# Mutations in an antibody Fv designed against a thioredoxin family protein

The target was a thioredoxin family protein from a Gammaproteobacteria bacterium: MEVKILGSGCPSCRALNIRVHDALERLESDATVEFVDDYAVMAQYRIMSIPALVIDDQLIFNGMVPQTESLMQLFASFEESRA

The starting Fv, with its heavy (HC) and light (LC) chains each numbered sequentially: VH: EVQLQESGPSLVKPSQTLSLTCSVTGDSITDRRISWIRKFPGNKLEYMGYISKSGGTDYHPSLKSRISITRDTSKNQYYLQLNSVTTEDTATYYCASYPGSVWGAGTTVTVSS VL: DIVLTQSPATLSVTPGDSVSLSCRASQSIKLYLHWYQQKSHESPRLLIKYVDARMSGIPSRFSGSGSGTDFTLSINSVETEDFGMYFCQQGHTKPFTFGGGTKLEIK

Predicted starting complex, target first:
């Protein structure tokens, strides 16, 4: 599972980054995480707002910072669907 | 509560192999991500490598030729092996849970003739 | 390897003073900067992860800021239990690296 966070140094983007890492840590997940702040790379997803979450090149949401527990359920569900 | 404890020899001769054990207690998870970190005299910290949940390893490039991190999930133990040690490997060795939230107490290893 | 340069090497202060510790990265590490404390005869303790997220149980007098290459750990009103070594660590680019440390000592 390859996770990308599309964002900047803004407070919401920092919060999403923390919660994504917390969620994956609590799951003991081997998922890779990339923080993408390059405008050219972000443009290929055509997002309307940051932060955004991408899993395996699929845009999951943008303009949101879900709670860590919600992200855990999301990541666990995504890993189960791949099994 | 998760607790980590390093064990192994405190003195190793040059050219020998350093072998350390990290024992994990208070944890129902037996495939935890575990990192090894060492602190040299003079307060320099080095991230040596880790073992992932899947059992894959990642090592510091300067150590890759002589380091091995392994585990025994039936014992909830994790192992560090460092071959061909020199006096420059004298350090306090720590195991820690990824990403660094829980650390063992550390074990000091001296490499000397 | 990404070099983290911590300054000053030593801070001598009186309890009650407020201080700032600097960590500068040789290239961007985005938000992947963590702060550790190590007191004499203890293991390192993670204080702040991802620039500004305090770990559970860490007093609010500790705060972090910065992004990219320049990061700061601030301690408002230093207490006697705060004396010891402070290290920054980057988790952006392997191999992960630590700064050389700042010693916070009583004046």
């Amino acid at each position: 599972m390859e996770v990308k966070i599309l964002g900047s140094g803004c407070p919401s983007c920092r919060a999403l980054n923390i919660r994504v890492h917390d969620a994956l840590e609590r799951l003991e997940s081997d998922a890779t995480v990339e923080f993408v702040d390059d405008y050219a790379v972000m443009a290929q997803y055509r997002i309307m707002s940051i932060p955004a979450l991408v899993i395996d090149d699929q845009l999951i949401f943008n303009g949101m910072v879900p709670q860590t527990e919600s992200l855990m359920q999301l990541f666990a569900s995504f890993e189960e669907s791949r099994a | 509560e998760v607790q980590l404890q390093e064990s192994g020899p405190s003195l190793v001769k040059p050219s020998q192999t350093l072998s350390l054990t990290c024992s994990v207690t208070g944890d129902s998870i037996t495939d935890r991500r575990i990192s090894w970190i060492r602190k040299f005299p003079g307060n320099k910290l080095e991230y040596m490598g880790y073992i992932s949940k899947s059992g894959g390893t990642d090592y510091h490039p300067s150590l890759k030729s002589r380091i091995s991190i392994t585990r025994d999930t039936s014992k909830n133990q994790y192992y560090l092996q460092l071959n061909s040690v020199t006096t420059e490997d004298t350090a306090t060795y720590y195991c820690a849970s990824y990403p660094g939230s829980v650390w063992g107490a550390g074990t000091t290893v001296t490499v000397s003739s | 390897d990404i070099v983290l340069t911590q300054s000053p090497a030593t801070l001598s202060v009186t309890p009650g003073d407020s201080v700032s510790l600097s960590c500068r990265a040789s290239q961007s590490i985005k938000l992947y900067l963590h702060w550790y404390q190590q007191k004499s005869h203890e293991s390192p303790r993670l204080l702040i992860k991802y620039v500004d997220a305090r770990m559970s149980g860490i007093p609010s007098r500790f705060s972090g800021s910065g992004s990219g290459t320049d990061f700061t750990l601030s301690i408002n009103s230093v207490e006697t239990e705060d004396f010891g070594m402070y290290f920054c660590q980057q988790g952006h680019t392997k191999p992960f690296t630590f700064g050389g440390g700042t010693k916070l000592e009583i004046k």

All structures and outcomes described here were predicted computationally, and none was measured.

## 1. HC S52H + LC K30W

Carrying HC S52H + LC K30W, the Fv was predicted to bind far worse than its parent, the starting design. HC S52 had only grazed target D30, while LC K30 had hydrogen-bonded to the backbone of target F35 and rested against F35 and D37. The variant could not be placed reliably on the target, so the contacts offered no explanation.

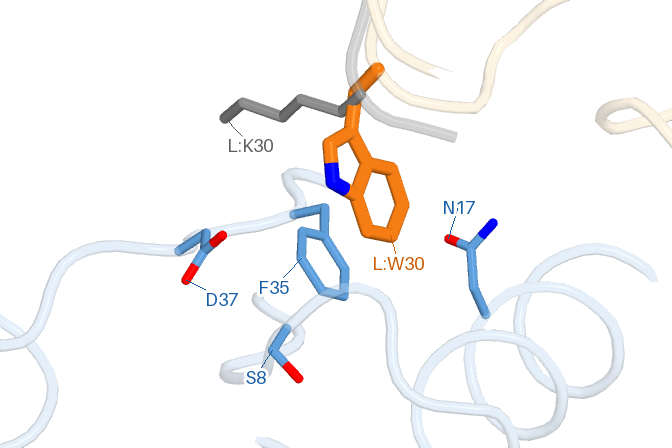
LC K30W near target S8, N17, F35 and D37, with the old side chain gray, the new one orange and target residues blue. Throughout, dashed lines are the polar contacts of just the one model drawn; the text follows the consensus of the predictions, so the two can differ.

## 2. HC P99S

With HC P99S in place, the Fv appeared in the model to outbind the parent by a wide margin. In CDR-H3, proline had merely lain against the helical target residue E25. Serine kept that contact and added a hydrogen bond, probably because its hydroxyl suits a carboxylate. HC R32 and R33 also settled against target E28, and LC G66 gained a backbone hydrogen bond to target R14. This variant became the parent.

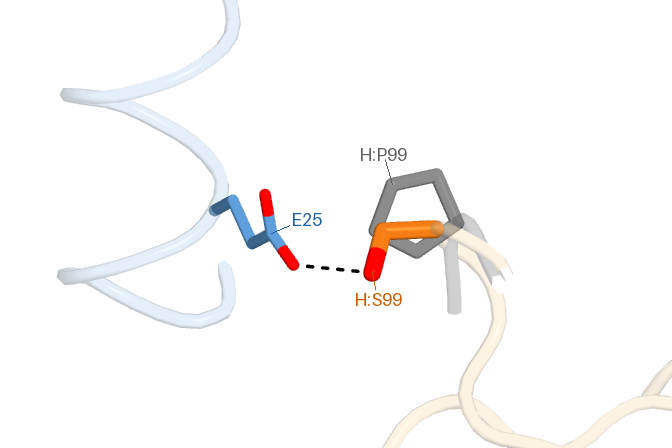
HC P99S beside target E25.

## 3. HC R33N

For HC R33N, the forecast was much weaker binding. The CDR-H1 arginine had packed against target E28, formed a salt bridge with it and hydrogen-bonded to the backbone of target S29. Asparagine kept only the main-chain bond to E28, and HC K53 and S54 lost their backbone bonds to target D30. This acidic loop seemed to need arginine's reach and charge, and the parent was retained.

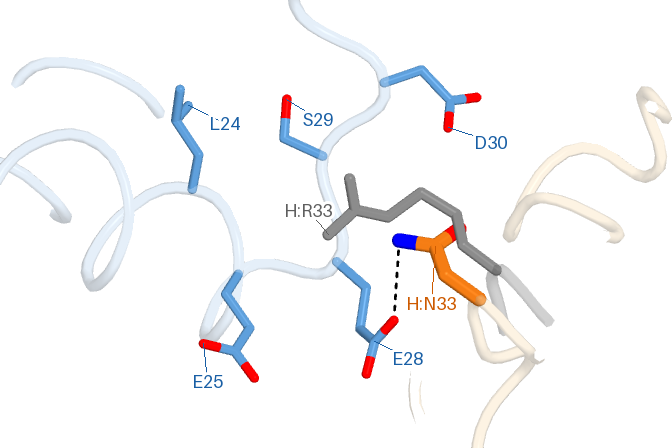
HC R33N with target E25, E28, S29 and D30.

## 4. HC S54R + HC S99H

According to the prediction, HC S54R + HC S99H made the Fv far worse at holding the target. Arginine at HC 54 kept the backbone bond to target D30 but lost the side-chain bond and formed no salt bridge. Histidine at HC 99 touched target E25 without hydrogen-bonding to it. Either lost hydroxyl could have mattered, and both serines stayed.

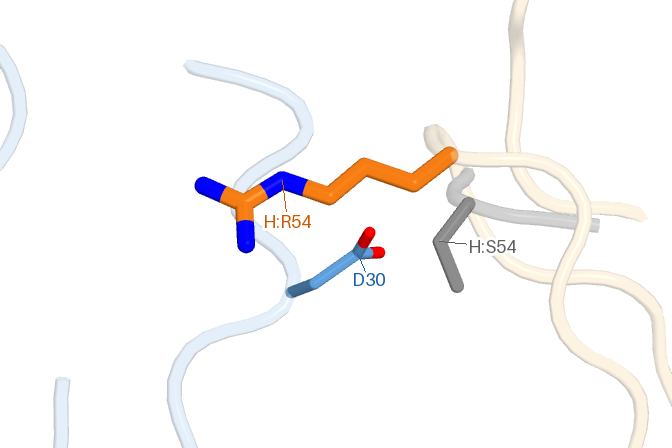
HC S54R beside target D30.

## 5. HC S52E + LC K30R

Had HC S52E + LC K30R been adopted, predicted binding would have fallen far below the parent's. LC R30 preserved the bond to the target F35 backbone and formed a salt bridge with target D37. However, HC E52 brought a negative charge close to target D30, and HC R33 lost its salt bridge with target E28. Repulsion was a plausible cause, although the pairing left this unproven.

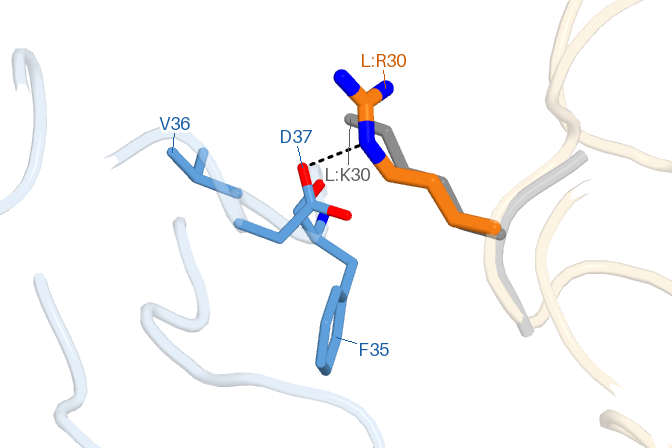
LC K30R with target F35, V36 and D37.

## 6. LC Y50Q

Carrying LC Y50Q, the Fv was expected to bind far less well than the parent. The CDR-L2 tyrosine had both packed against and hydrogen-bonded to H21 on the target helix. Glutamine still touched H21 and also met I18, but its hydrogen bond went to target N17. A flexible amide apparently could not replace an aromatic ring and hydroxyl beside the histidine, so tyrosine was kept.

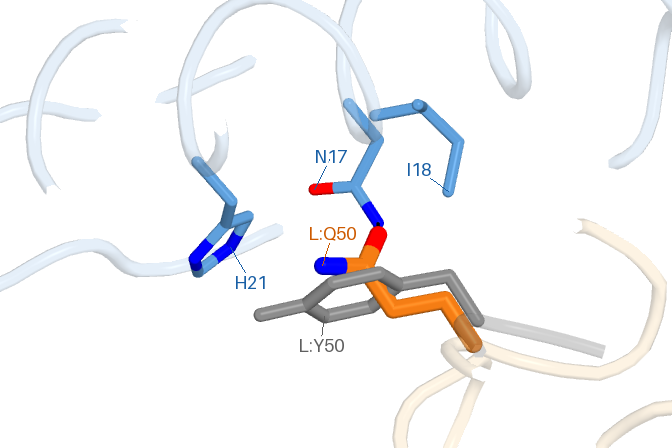
LC Y50Q with target N17, I18 and H21.

## 7. LC V51A

With LC V51A in place, the Fv appeared to match the parent in predicted binding. Valine and alanine alike only brushed target R14, so shortening this CDR-L2 side chain presumably removed little from the interface. The parent remained unchanged.

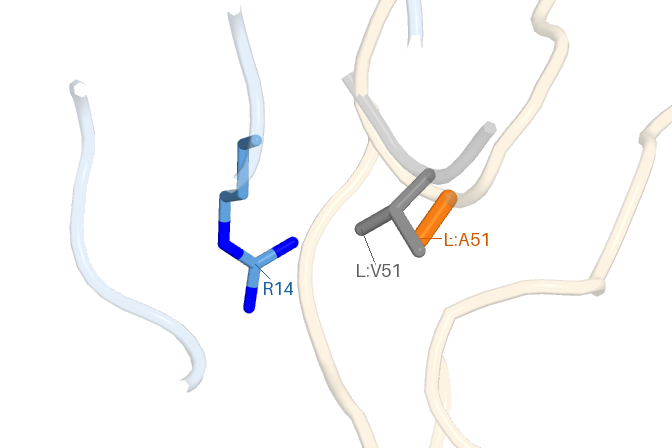
LC V51A near target R14.

## 8. HC R33Y + LC Y32S

The computed result for HC R33Y + LC Y32S was a large loss of binding. Tyrosine at HC 33 gave up arginine's hold on target E28 and S29 and scarcely reached D30. In CDR-L1, Y32 had hydrogen-bonded to target N17 and H21 and packed against H21 and F35, whereas serine made no lasting contact. HC S99 also let go of target E25. With both chains disrupted, the loss could not be apportioned, and neither mutation was kept.

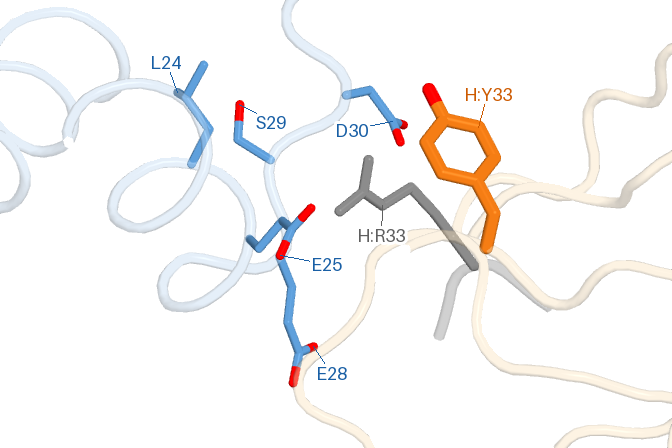
HC R33Y with target E25, E28, S29 and D30.

## 9. LC V51S

According to the prediction, LC V51S left the Fv about as good at holding the target as the parent. Serine, like valine, made only glancing contact with target R14. Together with the alanine variant, this suggested that small residues, polar or not, were interchangeable here. Valine stayed.

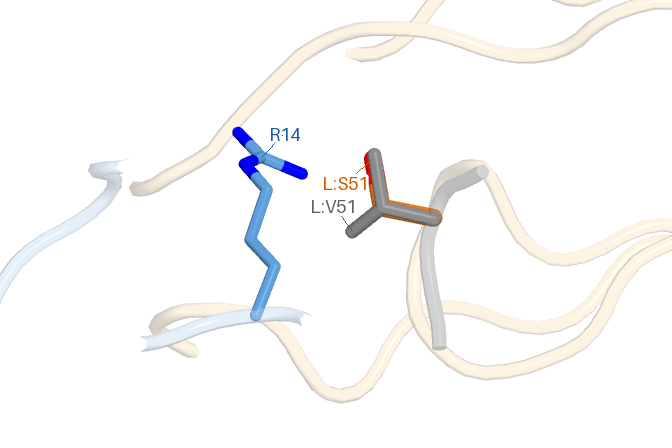
LC V51S near target R14.

## 10. HC K53N + LC K30L

Had HC K53N + LC K30L gone ahead, the parent would have been much the better predicted binder. In CDR-H2, asparagine added hydrogen bonds to target D30 and the E28 backbone, but HC R33 lost its hold on E28 and HC D31 approached the like-charged target E25. Leucine at LC 30 kept only the packing against target F35. The new bonds apparently did not offset these changes, which included the removal of positive charge near acidic residues.

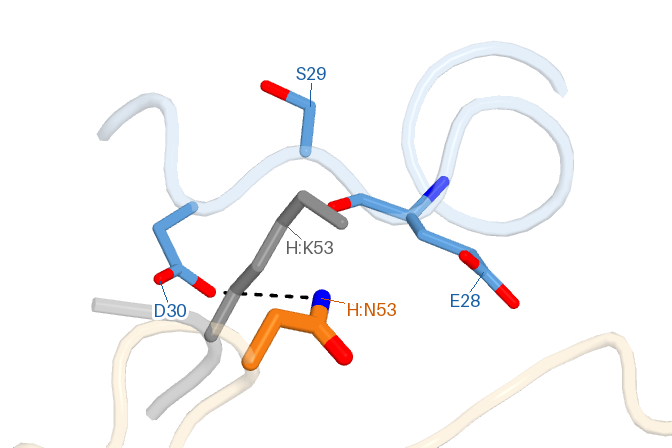
HC K53N with target E28, S29 and D30.

## 11. HC S52L + HC K53R

Carrying HC S52L + HC K53R, the Fv was predicted to bind better than the parent. Leucine packed against target D30, which serine had hardly reached, and did so without adding negative charge. Arginine preserved lysine's contacts with target E28 and D30 and added hydrogen bonds to the backbone of L27 and E28, as suits a guanidinium group near loop carbonyls. Neither mutation was tested alone, and both entered the new parent.

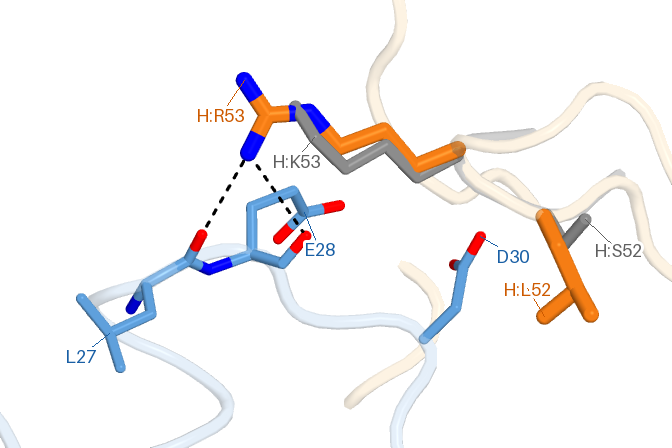
HC K53R and HC S52L with target L27, E28 and D30.

## 12. LC D52E + LC G91V

With LC D52E + LC G91V in place, the modelled Fv outbound the parent. The longer glutamate kept the salt bridge with target R14 and now also packed against it. LC 91, in CDR-L3, made no stable target contact as glycine or valine, though an indirect effect remained possible. Elsewhere, LC Y32 gained packing against target N17, while HC R32 lost its packing against target E28. Both mutations were carried forward.

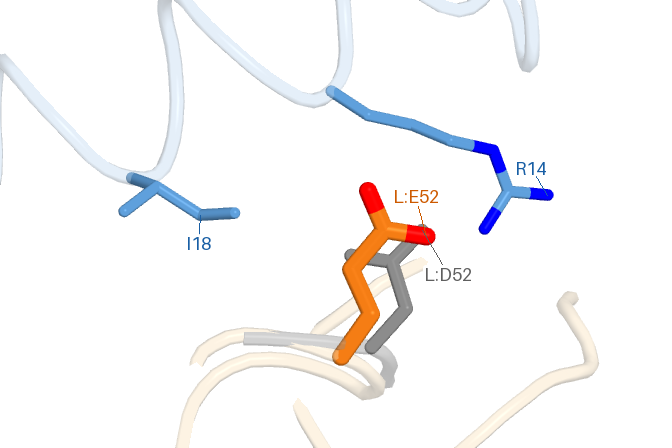
LC D52E with target R14 and I18.

## 13. HC R33Y + LC A53S

For HC R33Y + LC A53S, the prediction was far poorer binding. Tyrosine at HC 33 made no lasting target contact, and HC L52 and R53 both lost contact with target D30. Serine at LC 53 lay against target I18 as alanine had. Given the earlier result with HC R33N alone, removal of the arginine was the likelier cause. The parent stood.

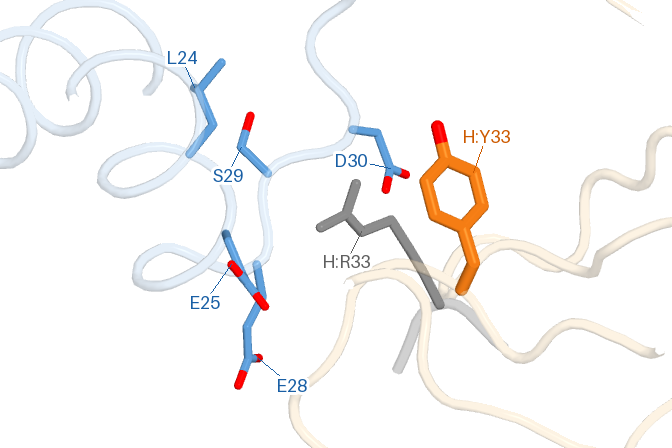
HC R33Y with target E25, E28, S29 and D30.

## 14. HC L52R + LC A53I

According to the prediction, HC L52R + LC A53I greatly weakened the hold on the target. Arginine touched target D30, as leucine had, without forming a salt bridge, and isoleucine still met target I18. Nearby, HC R53 lost its bond to the target E28 backbone, while LC L31 and Y32 lost packing against target F35 and N17, respectively. The larger side chains may have displaced their neighbours, and neither was retained.

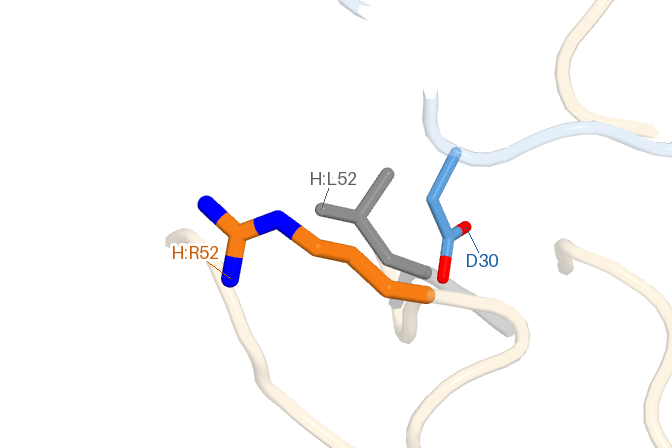
HC L52R beside target D30.

## 15. HC R32H + LC K30T

Had HC R32H + LC K30T been accepted, the parent would have remained the better predicted binder. Histidine at HC 32 lost the salt bridge with target E28 and only skimmed it. Threonine at LC 30 still packed against target F35, but lost the bond to its backbone and the salt bridge that lysine by then made with target D37. Both positions lost length and charge, and either may have contributed.

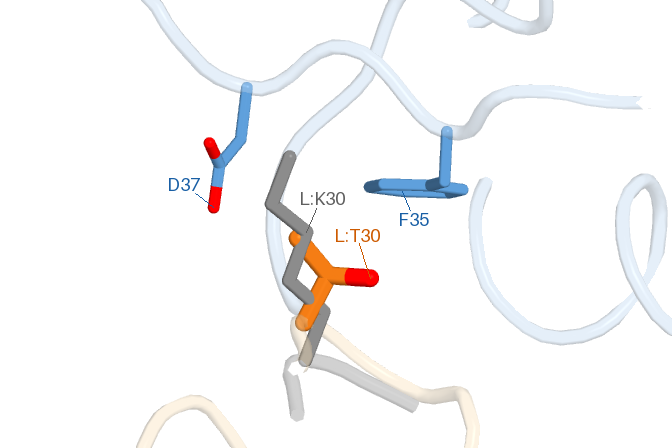
LC K30T with target F35 and D37.

## The final design and what the target favored

The best design was variant 12, which combined HC S52L + K53R + P99S with LC D52E + G91V. It was predicted to bind far better than the starting Fv, with a confidently modelled interface.

Its sequence was: VH: EVQLQESGPSLVKPSQTLSLTCSVTGDSITDRRISWIRKFPGNKLEYMGYILRSGGTDYHPSLKSRISITRDTSKNQYYLQLNSVTTEDTATYYCASYSGSVWGAGTTVTVSS VL: DIVLTQSPATLSVTPGDSVSLSCRASQSIKLYLHWYQQKSHESPRLLIKYVEARMSGIPSRFSGSGSGTDFTLSINSVETEDFGMYFCQQVHTKPFTFGGGTKLEIK

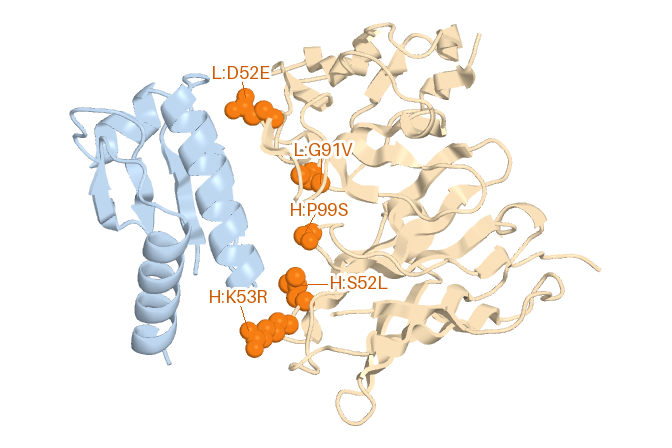
The whole final complex, with the target pale blue, the binder pale orange and side chains that differ from the start as orange spheres.

Along the target's acidic stretch from E25 to D30, the predictions favored long cationic side chains and small hydroxyls. Arginines at HC 32, 33 and 53 surrounded target E28, with the firmest evidence for HC R33. Serines at HC 99 and 101 hydrogen-bonded to target E25, and HC S54 to target D30, beside the uncharged HC L52.

On the light chain, the predictions favored tyrosines at LC 32 and 50 against target H21, and glutamate at LC 52 against target R14. The final design also kept LC K30 at target F35 and D37, LC A53 against target I18, and the framework residue LC K49 paired with target D22 and E25. LC 51 tolerated small substitutions without benefit.

The predictions argued most directly against replacing HC R33 or LC Y50. Less certainly, because the evidence came from paired mutations, they disfavored a charged residue at HC 52, bulky replacements for HC S54 and S99, and the loss of LC K30 or Y32.